Researcher: How does a nanobody grip a site where charged side chains on a helix sit beside hydrophobic ones in loops? The target is a ribosomal L7Ae/L30e/S12e/Gadd45 family protein from the DPANN group.

Target: MSVEDLKKIINENIIIGTDRVIKGLKNNKIKKVFLASNCKKQTKEDILHYAKLGKIQVVELNIPNEEVGIVCKKPFSISVIGY

Starting nanobody: EVQLVESGGGLVQAGGSLRLFCAASGFTSGYYILAWLRQAPGKRREWVADIDPGGIAFYADSVKDRFTISRDNAKNTVSLQMNSLKPEDTAIYFCARTRDGDIVVPTENPDSWPYWGQGTQVTVSS

A model of the two together, with the target as the first chain:
């Protein structure tokens, strides 16, 4: 799983941010999660917990949250994305 | 300056439907989340629903499956379709939005929303 996979979905209905992605996981609205390489440990653990319950794939990117924001064409850093 | 103007409130019998409408103006470019909040008599303001620019919406459990939030990014409007209304839905309904680039939705602290309007009254009679 790579940054190229993220680039393929940025024009679709993506969910941005830890709290909204967790809400999406709880509401079965998410098929896949992407995490920035510098995602905080607690955030990663929370995401993995809810993703495991729903059997949702979690992809750990090799770029930091600042670069994830740039890839998503957003003027802010992004640690967590749901698809 | 950001302005939010709600409309569509009124008196409706239980089981009925009502559609609320909010027009946003001012600095409306960028990424922000829109929401509906409500405050029943003698109660704290509570979050009802929110919607991101891509149309992904979340709802409070008390309104899930009865209310539908939608937004029109070109017109800078958000609406709330309310079906199967109950007397418990009686409240002043407020349109709200986050700051540009702010992706944290304060569902636990509805009073911390940076922008919200003056509200529109919804009264559901039994």
């Amino acid at each position: 799983m790579s940054v190229e996979d993220l680039k393929k979905i940025i024009n679709e209905n993506i969910i941005i941010g830890t709290d909204r992605v967790i809400k999406g996981l709880k509401n079965n609205k998410i098929k896949k999660v992407f995490l920035a390489s510098n995602c905080k440990k607690q955030t990663k653990e929370d995401i993995l917990h809810y993703a495991k319950l729903g059997k949702i794939q979690v992809v750990e990117l090799n770029i930091p949250n600042e670069e994830v924001g740039i890839v998503c064409k957003k003027p802010f850093s992004i640690s967590v994305i749901g698809y | 300056e950001v302005q939010l103007v709600e409309s569509g409130g009124g008196l409706v019998q239980a089981g009925g439907s009502l559609r609320l409408f909010c027009a946003a103006s001012g600095f409306t470019s960028g990424y922000y989340i829109l929401a509906w909040l409500r405050q029943a008599p003698g109660k704290r303001r509570e979050w009802v629903a929110d919607i991101d620019p891509g149309g992904i919406a979340f709802y409070a459990d008390s309104v899930k499956d009865r209310f539908t939030i939608s937004r029109d990014n070109a017109k800078n409007t958000v609406s709330l379709q309310m079906n199967s209304l109950k007397p418990e839905d009686t409240a002043i309904y407020f349109c709200a939005r986050t700051r540009d680039g702010d992706i944290v939705v304060p569902t636990e602290n509805p009073d911390s929303w940076p922008y919200w309007g003056q509200g529109t009254q919804v009264t559901v009679s039994s």

Modeller: It must complement both chemistries. Binder Asp50 and Asp52 form salt bridges with target Arg20, while binder Tyr31 and Ile103 cover target Ile16 and Phe76. Numbering is sequential along each chain. Every structure and outcome here is computed, not measured.

Researcher: Binder Pro106, in CDR3, has no steady target contact. Does the nanobody bind better with P106E?

Modeller: Yes, it is predicted to, and this becomes the parent sequence. Glu106 makes a backbone hydrogen bond to target Asp19, which may outweigh their like charges and binder Tyr31 losing contact with target Lys74.

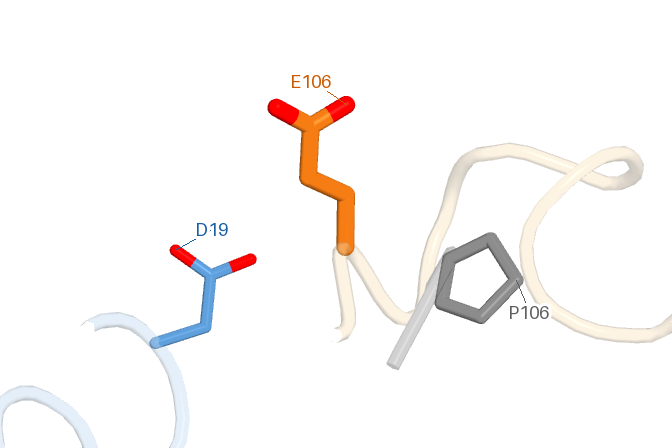
P106E near target Asp19, with the old side chain gray, the new one orange and target residues blue. Here and below, any dashes link polar atoms that lie close in one sampled model; the text counts only contacts that most of the models share.

Researcher: Binder Phe58, in CDR2, rests against target Arg20, Lys23, Gly24 and Asn27. Is F58E predicted to bind more strongly?

Modeller: No, it appears to bind far more weakly, with no reliable pose. Complementary charge probably cannot replace the ring's packing.

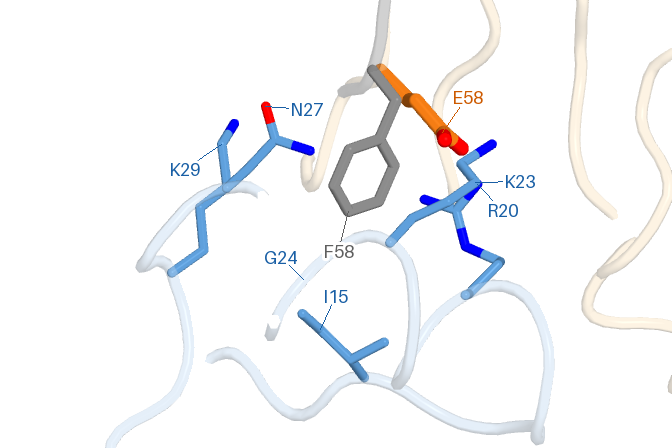
F58E overlaid on the parent pose, beside target Arg20, Lys23 and Gly24.

Researcher: Is F58W, at that same helix contact, stronger or weaker than the parent sequence?

Modeller: Much weaker, by prediction. Its placement is uncertain, so I can only suspect that the larger ring fits poorly.

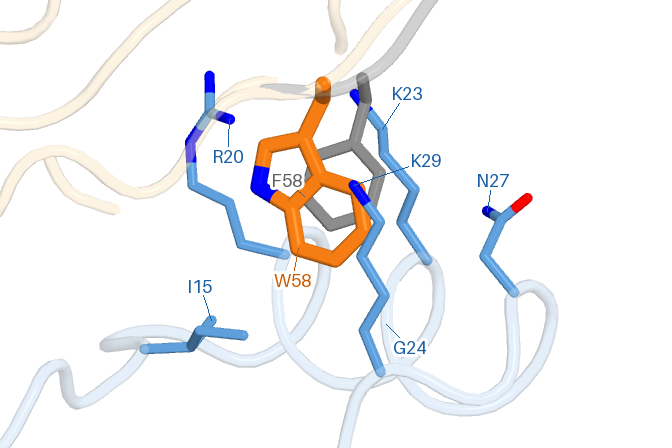
F58W with target Arg20, Gly24 and Asn27.

Researcher: Binder Ile33, in CDR1, touches target Arg20, and Ile103, in CDR3, touches target Ile16 and Phe76. Imagine I33L with I103V. How would affinity compare?

Modeller: Predicted affinity is higher, and both carry forward. They keep the same partners, while binder Thr107 gains packing and a hydrogen bond with target Asp19. Subtle reshaping may seat CDR3 better, but neither mutation can be credited alone.

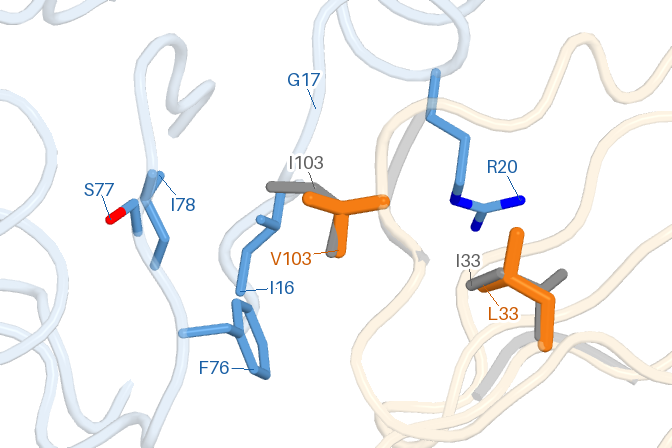
I33L and I103V with target Ile16, Arg20 and Phe76.

Researcher: Binder Ile56, in CDR2, contacts target Asn13 and Ile15, with a backbone hydrogen bond to Arg20. Val103 covers target Ile16 and Phe76. Is binding better with I56L and V103F?

Modeller: No, it is predicted to be far worse, without a dependable pose. Both remain hydrophobic, so shape or bulk may be responsible.

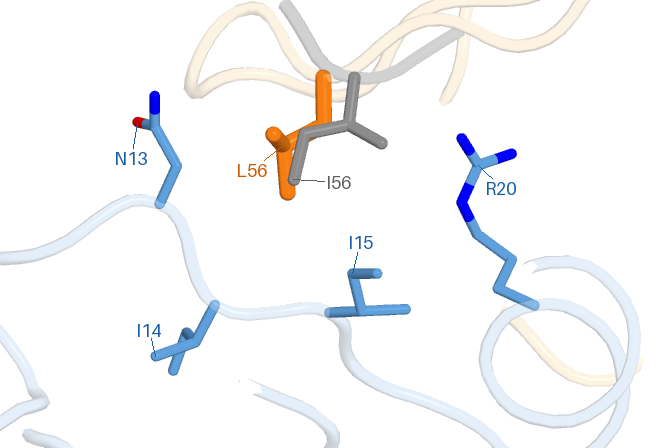
I56L beside target Asn13, Ile15 and Arg20.

Researcher: Binder Phe58 now reaches target Lys29 as well as the helix, and Val105, in CDR3, grazes target Asp19. Is F58R with V105S predicted to bind more strongly?

Modeller: No, far more weakly, and no convincing complex emerges. Putting a positive charge among the target's arginine and lysines is a plausible cause, though this trial doesn't isolate it.

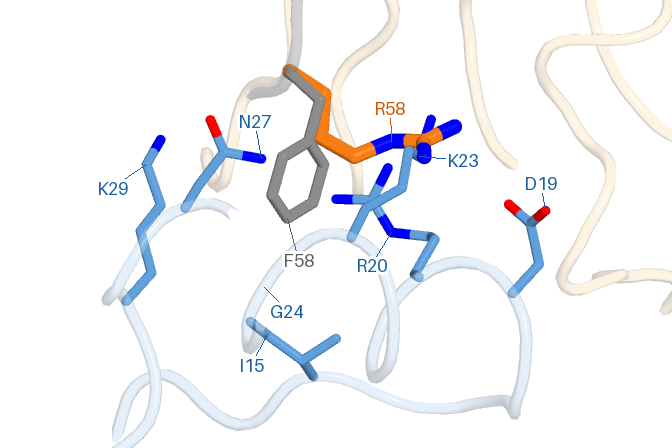
F58R overlaid on the parent pose, near target Arg20, Lys23 and Lys29.

Researcher: Binder Leu33 meets target Arg20, and Ile56 lies against target Asn13 and Ile15. Is L33Y with I56Y stronger or weaker?

Modeller: Much weaker in the prediction. Tyr33 hydrogen-bonds to target Ile16's backbone and Tyr56 adds target Ile14, but binder Phe58 loses target Asn27 and Lys29. The added bulk may disturb neighbouring packing.

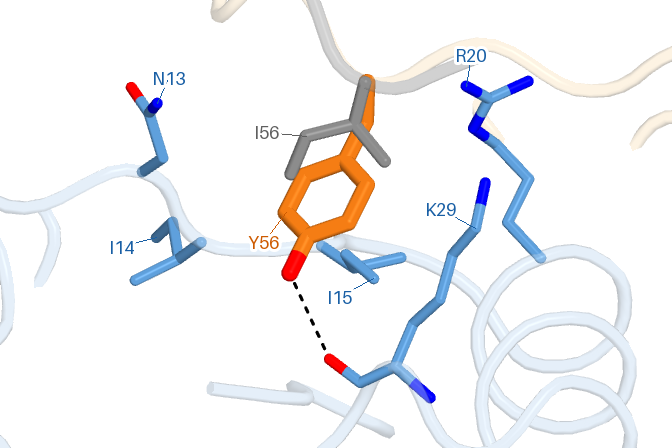
I56Y with target Asn13, Ile14 and Ile15.

Researcher: Binder Asp52, in CDR2, forms a salt bridge with target Arg20, which also shares a backbone hydrogen bond with binder Ile56. How would affinity compare with D52E and I56V?

Modeller: It is computed to be far lower. Glu52 keeps the bridge and reaches target Ile15, but Val56 lacks the backbone bond, and binder Thr107 loses packing and a hydrogen bond with target Asp19. The geometry around Arg20 probably suffers.

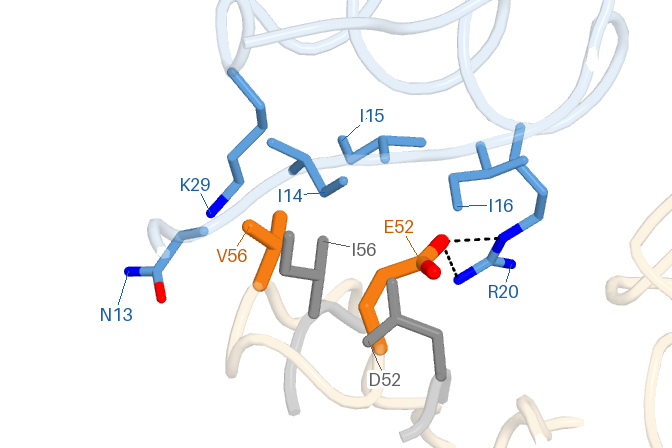
D52E and I56V with target Ile15, Arg20 and Lys29.

Researcher: Binder Val104, in CDR3, makes no consistent contact. Does V104D bind better?

Modeller: Yes, it is predicted to, so it joins the parent sequence. Asp104 only brushes target Thr18, and contacts don't explain the gain. An acid may suit the partial positive charge near the start of a helix.

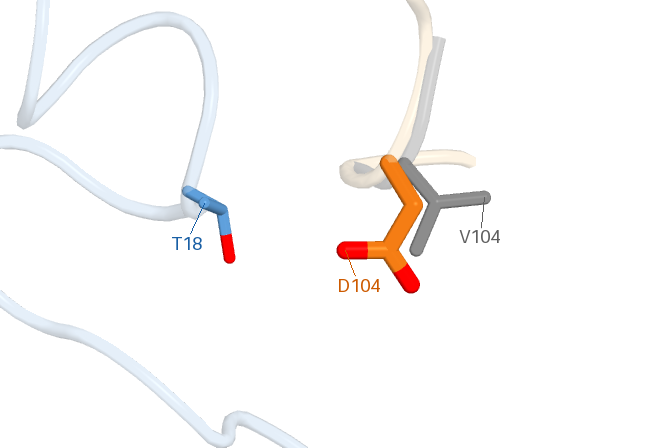
V104D beside target Thr18.

Researcher: Binder Phe58 still lies across the target helix and Lys29. Is F58W predicted to bind more strongly in this background?

Modeller: No, it appears weaker. Trp58 keeps those partners, adding target Ile15 and a hydrogen bond to Arg20's backbone, but binder Ala57 loses its backbone bond with target Lys29. Accommodating the larger ring seems to cost more than it gains.

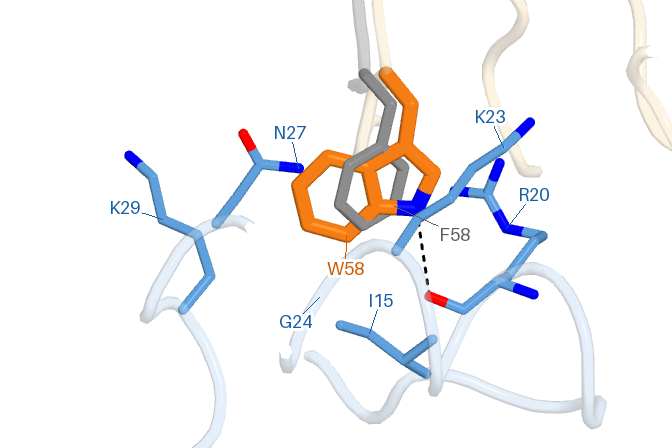
F58W with target Ile15, Arg20 and Lys29.

Researcher: Binder Asp52 pairs with target Arg20, while Gly101, in CDR3, skims target Phe76. Is D52G with G101S stronger or weaker?

Modeller: Weaker, as modelled. Ser101 settles against Phe76, but Gly52 cannot form the salt bridge, and binder framework Lys64 loses its hydrogen bond to target Asn27. The missing bridge is a likely, unproven cause.

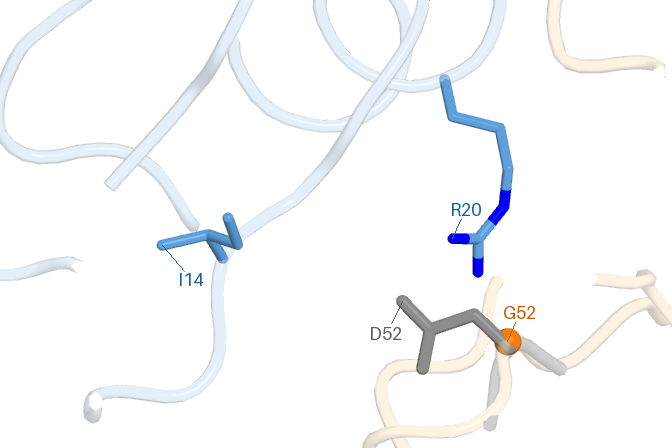
D52G near target Ile14 and Arg20.

Researcher: Binder Gly54, in CDR2, hardly reaches target Asn13, and Phe58 covers the helix. Imagine G54N with F58D. What happens to affinity?

Modeller: Predicted affinity falls sharply, and the pose shifts. Asn54 hydrogen-bonds to target Ile14's backbone and Asp58 pairs with target Lys23, but binder Asp50 and Asp52 lose their bridges to Lys23 and Arg20, respectively. The new polar contacts apparently displace established ones.

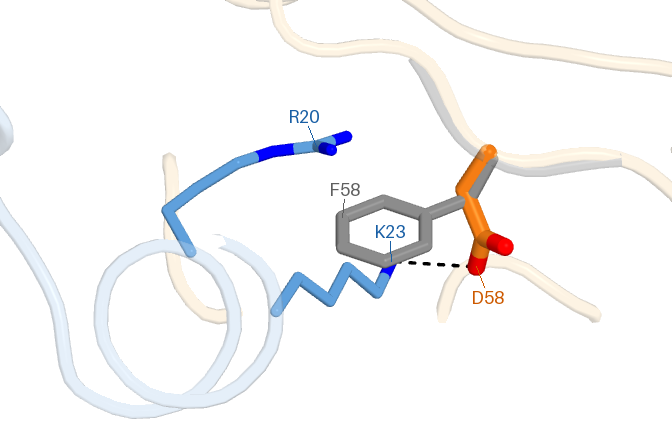
F58D with target Arg20 and Lys23, the old binder overlaid on the new pose.

Researcher: Does D52E alone, lengthening target Arg20's acidic partner, give better binding?

Modeller: No, the prediction is far worse. Glu52 retains the bridge and touches target Ile15, but binder Ile56 and Thr107 lose backbone bonds to target Arg20 and Asp19, respectively. One extra methylene seems enough to misalign this network.

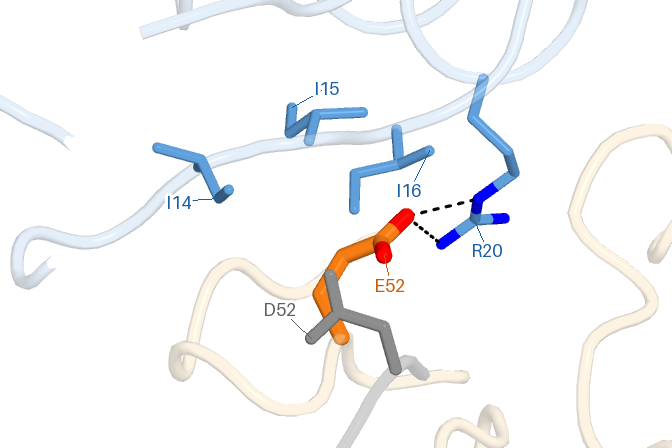
D52E beside target Ile15 and Arg20.

Researcher: Binder Ile51, in CDR2, has only glancing contact with target Arg20. Is I51D predicted to bind more strongly?

Modeller: No, it appears comparable and is not kept. Despite contacts gained elsewhere, Asp51 stays marginal to Arg20, perhaps too poorly placed to exploit its charge.

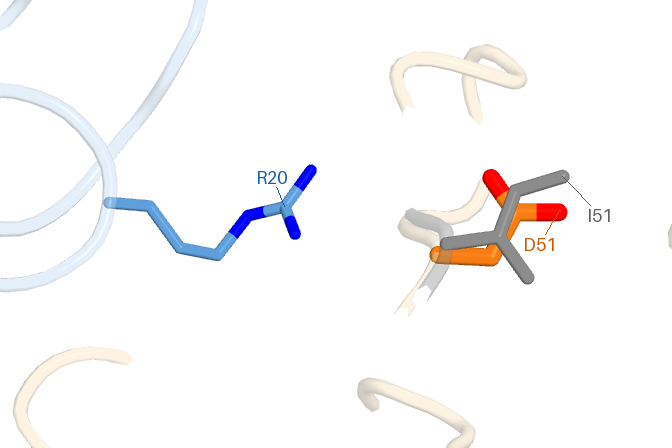
I51D near target Arg20.

Researcher: Binder Thr107, in CDR3, hydrogen-bonds to target Asp19 and Lys23, while Gly101 grazes target Phe76. Is G101I with T107R stronger or weaker?

Modeller: Predicted to be much weaker, with no trustworthy placement. Either larger side chain might crowd the interface.

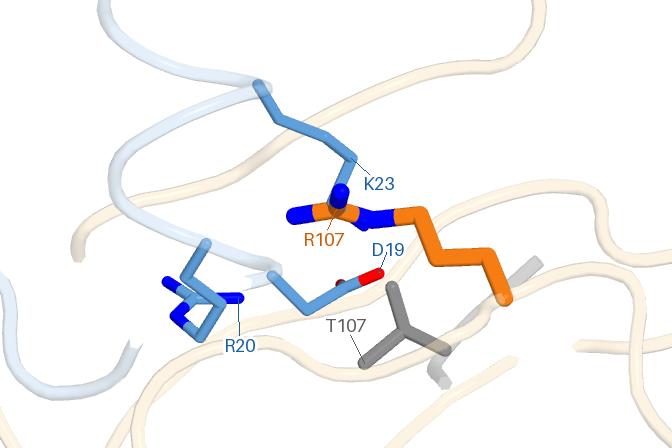
T107R overlaid on the parent pose, with target Asp19, Arg20 and Lys23.

Researcher: Binder Asp104 brushes target Thr18, and Thr107 links target Asp19 and Lys23. How would affinity compare with D104M and T107V?

Modeller: Expected affinity is far lower. Met104 has no stable contact, and Val107 loses the hydrogen bonds. Valine resembles threonine without the hydroxyl, suggesting that group matters, but the favourable Asp104 is gone too.

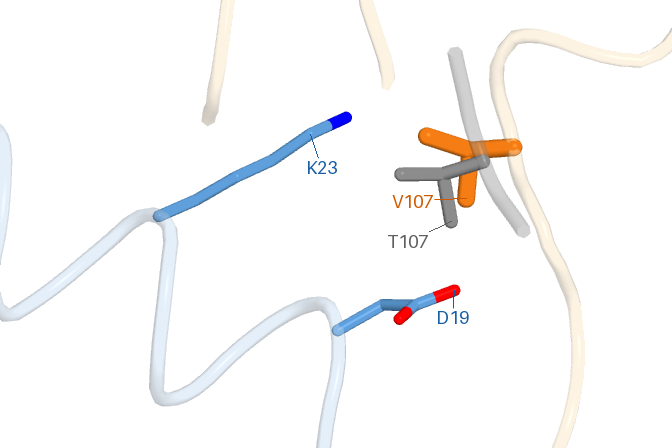
T107V beside target Asp19 and Lys23.

Researcher: Which design ranks highest overall?

Modeller: The one carrying I33L, I103V, V104D and P106E. It is predicted to bind far better than the start, with moderate confidence in its interface.

Final nanobody: EVQLVESGGGLVQAGGSLRLFCAASGFTSGYYLLAWLRQAPGKRREWVADIDPGGIAFYADSVKDRFTISRDNAKNTVSLQMNSLKPEDTAIYFCARTRDGDVDVETENPDSWPYWGQGTQVTVSS

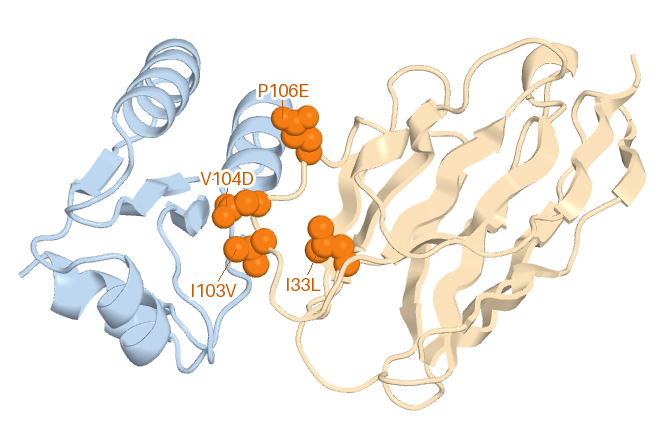
The final complex, target pale blue and binder pale orange, with side chains that differ from the start as orange spheres.

Researcher: What does this target want from a binder?

Modeller: The predictions favour short acids at binder positions 50 and 52 facing target Arg20, with Asp50 also reaching Lys23, plus phenylalanine at 58 across the helix and threonine at 107 bonding to target Asp19 and Lys23. Modest hydrophobic side chains complete the fit: binder Leu33 on target Arg20, Ile56 on target Ile15, and Val103, alongside Tyr31, on target Ile16 and Phe76. Acids are also favoured at binder positions 104 and 106.

The predictions argue against replacing Phe58 or lengthening Asp52 and, less directly from paired mutations, against enlarging those hydrophobic residues or removing Thr107's hydroxyl. They favour preserving the existing network over adding contacts that disrupt it.